Biochemist: The target is phosphoribosyl-ATP pyrophosphatase from Enterobacterales, and the binder is a nanobody, numbered sequentially along its chain.

Target: MLVSIAPDCDNDTLLVLANPIGPTCHKGTSSCFGDTAHQWLFLYQLEQLLAERKSADPETSYTAKLYASGTKRIAQKVGEEGVETALAATVHDRFELTNEASDLMYHLLVLLQDQGLDLTTVIENLRKRHQ

Starting design: QVQLVESGGGLVQAGGSLRLSCAASGSVSNIYLMGWYRQAPGKQREVVATSLSDGEIEYADSVKGRFTISRDNDKNTVDLQMNNLKPEDTADYYCRAAEGDDYVTKGKYWGQGTQVTVSS

The predicted pose of the binder on its target:
């Protein structure tokens, strides 16, 4: 029901998703749940941006150009970033690993969008495997 | 398009110091990573030090305490101060930059390299 949205839920607004509470941090020492939830929610927001880029000008948008280039090019980028991610891990280059993993995620989301799928579909498929 | 220009390499005695500099030029709008890599003869290129635009810095273990990276985001420059140099620091040193667009890497760039030779 309230999965993530402004007003929470059973109580007062504003909150959150599986966490209906409002703005007050519980323990001062723990990070507020909002910071963590916002970080993960960004992936869904990124998906929306990627969908909007389908109609952007390929001359000025990297992602619009990627969509215009077609599925084979998008798939090639996913493969390239996957290999680069694995290689970065083997040489202890943490910033490179983070960058390549970020680019891999980005291009995977583009590929899903190109094929009429989304991150939710992938997540639900993973959840189904847990008995 | 971004171009990287390095300077500061040369021959130095063990125990000495050098300062490498690199400047990014061209259409630079979002350089989120700048750093230094090196490649010794017969070896794979390895990371030396990297700096993110938010100020995060990382060093290879072999240079910690001896090398210091500094970055100027307004000028898109990155410098590497190398102190207490050892013969094993002999390598070609390369500047690297990564440029973003829409939260993805738009381009990755390498300089042409500058040679550092440390004599014993």
């Amino acid at each position: 029901m309230l999965v993530s949205i402004a007003p929470d839920c059973d109580n007062d607004t504003l909150l959150v998703l599986a966490n209906p509470i409002g703005p007050t941090c519980h323990k001062g020492t723990s990070s507020c749940f909002g910071d963590t939830a916002h970080q993960w929610l960004f992936l869904y927001q990124l998906e929306q941006l990627l969908a909007e880029r389908k109609s952007a000008d390929p001359e000025t948008s990297y992602t619009a150009k990627l969509y215009a280039s077609g599925t084979k090019r998008i798939a090639q980028k996913v493969g390239e970033e996957g290999v680069e991610t694995a290689l970065a891990a083997t040489v202890h280059d943490r910033f490179e690993l983070t960058n390549e993993a970020s680019d891999l995620m980005y291009h995977l989301l583009v590929l899903l969008q190109d094929q009429g799928l989304d991150l939710t579909t992938v997540i639900e498929n993973l959840r189904k495997r847990h008995q | 398009q971004v171009q990287l220009v390095e300077s500061g390499g040369g021959l130095v005695q063990a125990g000495g110091s050098l300062r490498l500099s690199c400047a990014a030029s061209g259409s630079v709008s979002n350089i989120y990573l700048m750093g230094w890599y090196r490649q010794a003869p017969g070896k794979q290129r390895e990371v030396v030090a990297t700096s993110l635009s938010d100020g995060e810095i990382e060093y290879a273990d072999s240079v910690k305490g001896r090398f210091t990276i500094s970055r100027d985001n307004d000028k898109n420059t990155v410098d590497l101060q190398m102190n207490n140099l050892k013969p094993e620091d002999t390598a070609d040193y390369y500047c690297r930059a990564a440029e973003g667009d829409d939260y993805v890497t738009k381009g990755k760039y390498w300089g042409q390299g500058t040679q550092v030779t440390v004599s014993s």

How does it sit?

Structural biologist: Its CDR3 lies against the target's helices, meeting hydrophobic Phe42, Leu49, Tyr62 and Tyr106 and acidic Glu96, Glu100 and Asp103. CDR2 covers the target's Phe95. All structures here, like every gain, loss or tie, are computed estimates rather than measurements.

Biochemist: Starting from that reference, what do Glu58→Lys, Gly100→Leu and Asp102→Gly do to the nanobody?

Structural biologist: Glu58 and Asp102 form salt bridges with the target's Arg94 and Arg53, respectively; Gly100 has no steady partner. Predicted affinity is about level, so the reference stays. Both bridges disappear and Leu100 finds no partner, suggesting these bridges are dispensable or their loss is offset.

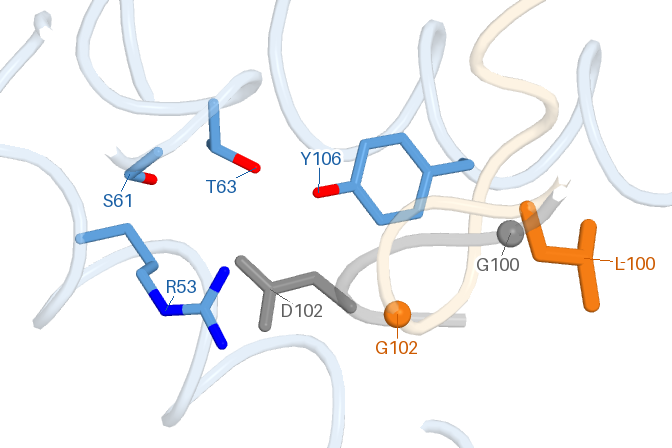
Asp102→Gly and Gly100→Leu near target Arg53 and Tyr106, with old side chains gray, new ones orange and target residues blue. Dashes in these pictures mark polar contacts in a single prediction; the text goes by what most predictions agree on, which may be fewer bonds.

Biochemist: What about Leu33→His with Tyr103→Met?

Structural biologist: Leu33 grazes the target's Phe95 and Asn99, while Tyr103 rests on its Phe42 and Leu49. Predicted affinity hardly moves, and neither is kept. His33 remains peripheral. Met103 reaches target Leu46, Leu49 and Tyr106, so this patch seems to accept another hydrophobic side chain.

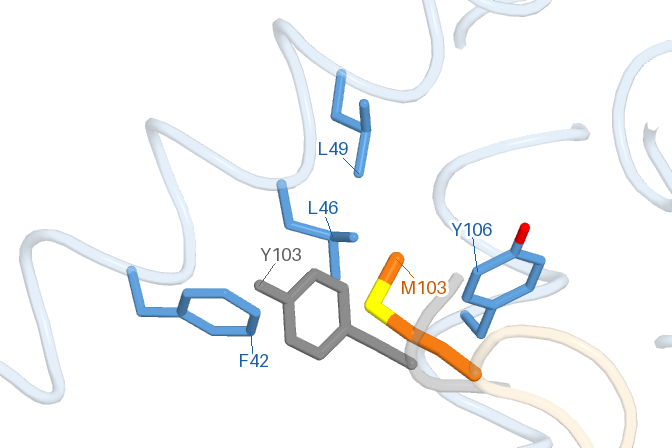
Tyr103→Met beside target Phe42, Leu46, Leu49 and Tyr106.

Biochemist: And Tyr32→Arg with Ala98→Arg?

Structural biologist: Tyr32 in CDR1 leans on the target's Asn99; Ala98 in CDR3 has no stable contact. Predicted affinity rises, making this the reference. Arg32 finds no partner, but Arg98 forms salt bridges with target Glu96, Glu100 and Asp103 and packs against Asn99. Complementing that acidic cluster is the likely benefit, though the substitutions aren't separated.

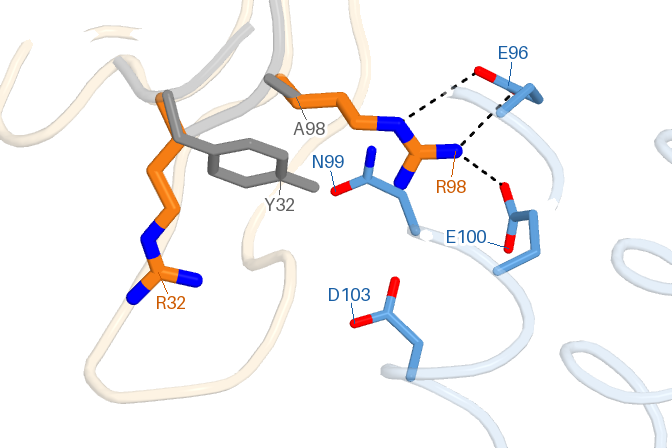
Ala98→Arg and Tyr32→Arg with target Glu96, Asn99, Glu100 and Asp103.

Biochemist: How do Glu56→Arg and Tyr103→Asp fare?

Structural biologist: Glu56 in CDR2 brushes the target's Phe95, and Tyr103 now lies against its Phe42, Leu46, Leu49 and Tyr106. Predicted affinity falls sharply, with no reliable binding arrangement, so both are discarded. Burying a carboxylate among hydrophobic residues is plausibly costly, although Arg56 may contribute.

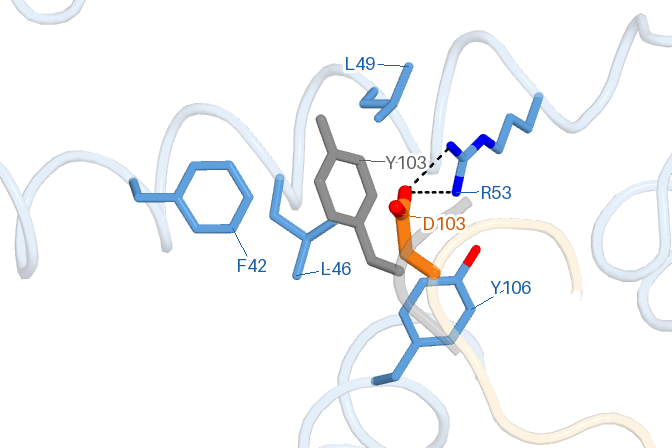
Tyr103→Asp amid target Phe42, Leu46, Leu49, Arg53 and Tyr106.

Biochemist: Suppose the step combines Leu52→Lys, Arg98→Asp and Tyr103→Phe.

Structural biologist: Leu52 touches the target's Phe95, Arg98 bridges the acidic cluster, and Tyr103 covers the hydrophobic patch. There is a steep fall in predicted affinity, and the reference stands. The complex can't be placed confidently. Aspartate facing three carboxylates is a likelier culprit than the conservative phenylalanine.

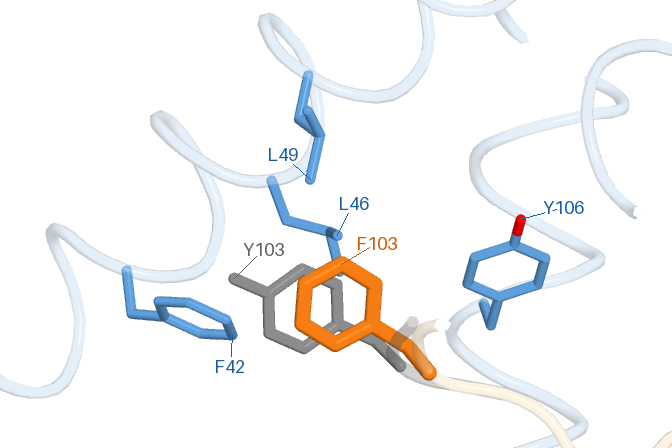
Tyr103→Phe with target Phe42, Leu46, Leu49 and Tyr106.

Biochemist: What happens with Leu33→Asn and Thr50→Trp?

Structural biologist: Both original residues sit against the target's Phe95. Predicted affinity rises, and both carry forward. Asn33 only skims target Asn99, while Trp50 keeps the Phe95 contact. Its broad indole probably covers that ring better than threonine does.

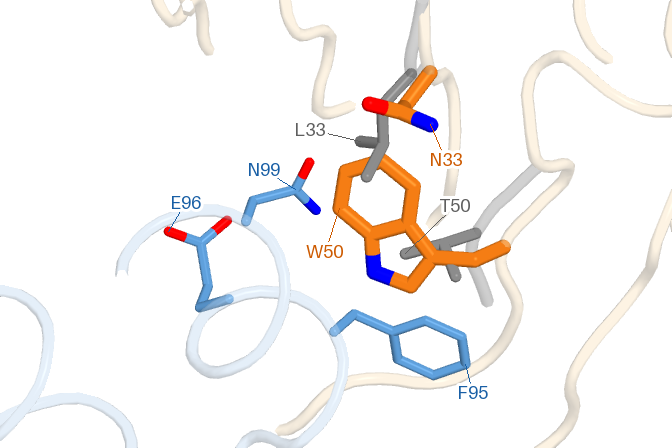
Thr50→Trp and Leu33→Asn near target Phe95, Glu96 and Asn99.

Biochemist: And Arg98→Ala with Val104→Pro?

Structural biologist: Arg98 holds its salt bridges, and Val104 nestles against target Tyr62, Asp103, Tyr106 and His107. Predicted affinity falls a long way; the pair is dropped. No dependable pose emerges. Alanine forfeits the bridges, but the starting design docks with alanine there, so proline may also distort CDR3.

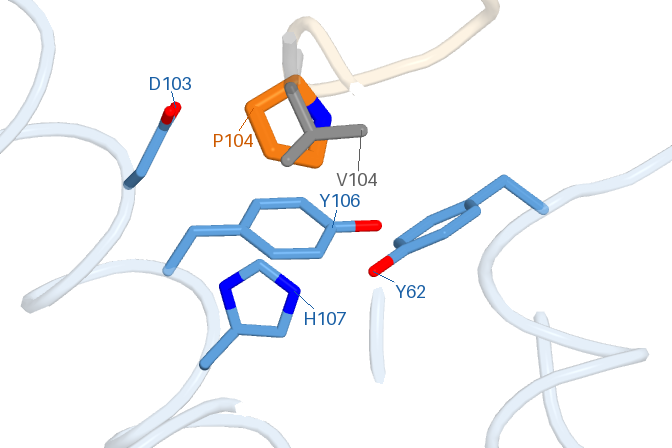
Val104→Pro beside target Tyr62, Asp103, Tyr106 and His107.

Biochemist: What of Arg98→Gly and Tyr103→Ser?

Structural biologist: The old residues engage the target's acidic cluster and hydrophobic patch, respectively. Predicted affinity falls heavily, leaving the reference in place. The docking becomes uncertain, presumably because such small residues supply neither the charge nor the nonpolar surface.

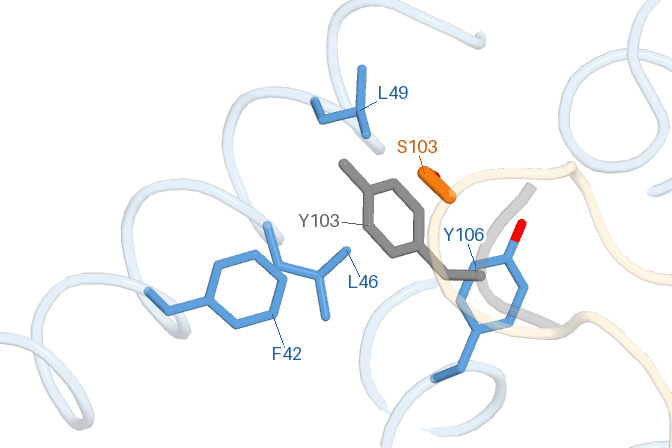
Tyr103→Ser near target Phe42, Leu46, Leu49 and Tyr106.

Biochemist: How about Glu58→Tyr with Arg98→Glu?

Structural biologist: Glu58 now contacts just the target's Phe95, while Arg98 pairs with the acidic cluster. A large fall in predicted affinity rules the pair out. Tyr58 still meets Phe95. Glu98 hydrogen-bonds to target Asn99 but sits close to target Glu96, so repulsion probably replaces attraction.

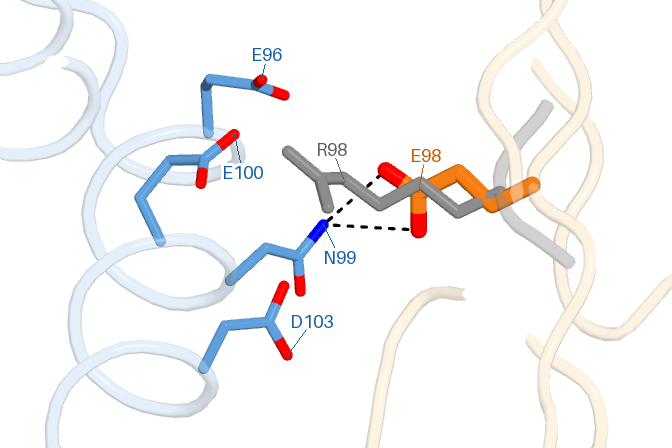
Arg98→Glu facing target Glu96, Asn99, Glu100 and Asp103.

Biochemist: Take Arg96→Ile, Arg98→Lys and Asp101→Tyr together.

Structural biologist: Both arginines bridge to the target's Glu96, Arg98 also reaching Glu100 and Asp103; Asp101 rests on target Tyr62. Predicted affinity falls markedly, and none is retained. There is no trustworthy pose to inspect. Lysine keeps the charge but may not span several carboxylates as guanidinium can. Either accompanying substitution could also be responsible.

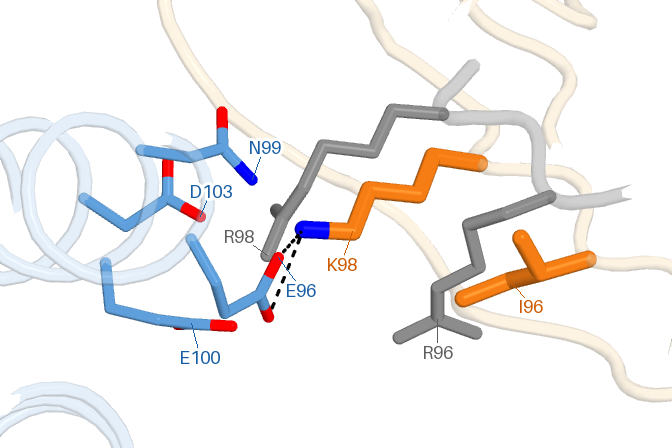
Arg98→Lys and Arg96→Ile with target Glu96, Asn99, Glu100 and Asp103.

Biochemist: What comes of Leu52→Thr, Gly100→Leu and Tyr103→Leu?

Structural biologist: Leu52 by now only grazes the target's Phe95, Gly100 has no partner, and Tyr103 spans the hydrophobic patch. This time predicted affinity rises, and all three enter the reference. Thr52 and Leu100 make no lasting contact, and Leu103 packs only against target Tyr106. Elsewhere, Asn33 meets target Phe95 and Asp101 hydrogen-bonds to the backbone of target Tyr62. The contacts don't clearly explain the gain.

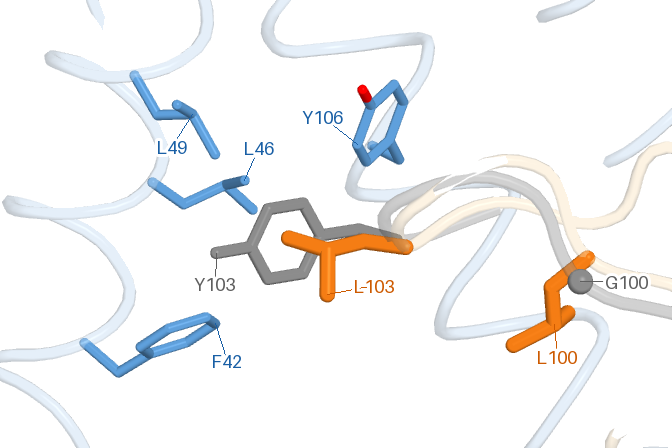
Tyr103→Leu and Gly100→Leu with target Phe42, Leu46, Leu49 and Tyr106.

Biochemist: And Arg98→Pro with Val104→Ser?

Structural biologist: Arg98 still engages the acidic cluster, and Val104 touches the target's Tyr62 and Tyr106. Predicted affinity falls steeply, so the reference holds. No convincing complex forms in the model. Proline removes the charge and constrains the backbone, while serine probably suits those rings less than valine.

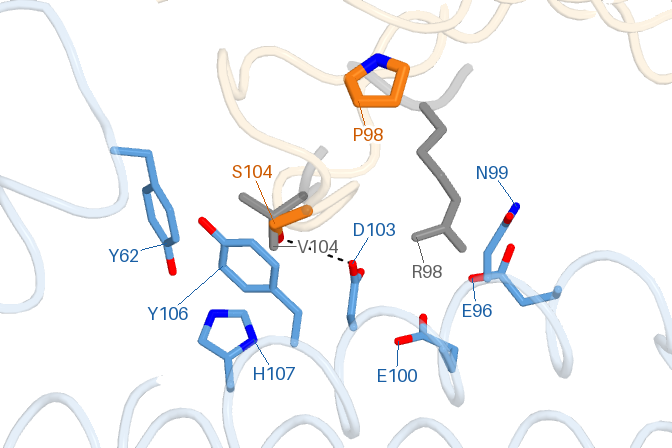
Val104→Ser and Arg98→Pro with target Tyr62, Tyr106 and the acidic Glu96, Glu100 and Asp103.

Biochemist: Where do Asn33→Leu, Trp50→Thr and Arg98→Tyr lead?

Structural biologist: Asn33 and Trp50 lie on the target's Phe95, with Asn33 also hydrogen-bonding to its Asn99; Arg98 makes its usual bridges. Predicted affinity falls far below the reference, which stays. Leu33 loses contact, Thr50 still touches Phe95, and Tyr98 hydrogen-bonds to target Glu96. A neutral hydroxyl seems a poor replacement for salt bridges, but this step also undoes an earlier favorable pair.

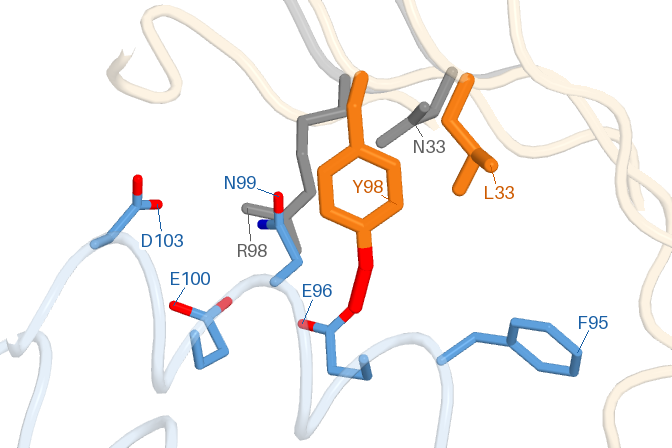
Arg98→Tyr and Asn33→Leu near target Phe95, Glu96, Asn99, Glu100 and Asp103.

Biochemist: What about Leu103→Gln and Val104→Ile?

Structural biologist: Both old residues contact the target's Tyr106, and Val104 also meets its Tyr62. The fall in predicted affinity is large, and neither is adopted. Ile104 adds contacts with target Asp103 and His107, but Gln103 merely brushes target Phe42 and Leu46, and Asp101 loses its hydrogen bond. A polar amide probably suits the hydrophobic patch poorly, though isoleucine could also crowd the loop.

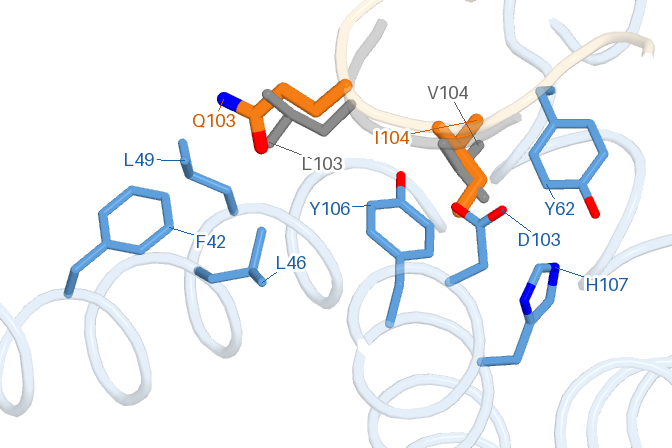
Val104→Ile and Leu103→Gln with target Phe42, Leu46, Tyr62 and Tyr106.

Biochemist: And Asp101→Val with Leu103→Trp?

Structural biologist: Asp101 packs against the target's Tyr62 and hydrogen-bonds to its backbone, while Leu103 touches its Tyr106. Predicted affinity rises, giving a new reference. Val101 gives up the hydrogen bond but stays on Tyr62. Trp103 spreads across target Leu46, Leu49, Leu50, Arg53 and Tyr106. Fuller hydrophobic coverage is a plausible reason, with either substitution contributing.

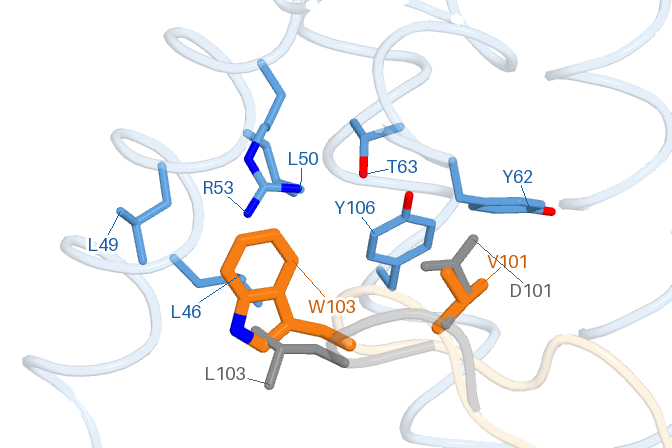
Leu103→Trp and Asp101→Val against target Leu46, Leu49, Leu50, Arg53, Tyr62 and Tyr106.

Biochemist: Which design is best overall?

Structural biologist: That one, with a confidently modelled interface and predicted affinity far above the start. It carries Tyr32→Arg, Leu33→Asn, Thr50→Trp, Leu52→Thr, Ala98→Arg, Gly100→Leu, Asp101→Val and Tyr103→Trp.

Final design: QVQLVESGGGLVQAGGSLRLSCAASGSVSNIRNMGWYRQAPGKQREVVAWSTSDGEIEYADSVKGRFTISRDNDKNTVDLQMNNLKPEDTADYYCRARELVDWVTKGKYWGQGTQVTVSS

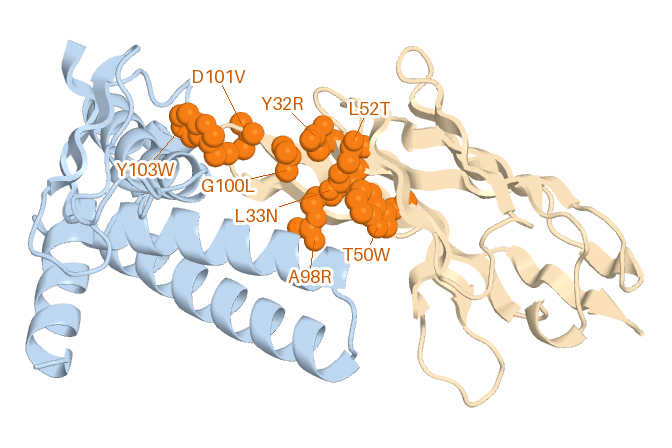
The whole final complex, target pale blue and nanobody pale orange, with side chains that differ from the start as orange spheres.

Biochemist: So what does this target want from a binder?

Structural biologist: The predictions favor positive charge facing its Glu96, Glu100 and Asp103, supplied by the nanobody's Arg98 with Arg96 and Lys108 alongside. They favor a hydrophobic residue at binder position 103, tryptophan in the best design, over the target's leucines and Tyr106. Valines at 101 and 104 suit target Tyr62, and Trp50 suits target Phe95. The nanobody's Tyr37 and Thr105, never varied, hydrogen-bond to target Asp93 and Asp103, respectively.

Substitutions always come in groups, so individual credit is inferred. Still, the predictions argue against replacing Arg98, even with lysine, against polar or acidic residues at binder position 103, and against proline or serine at 104.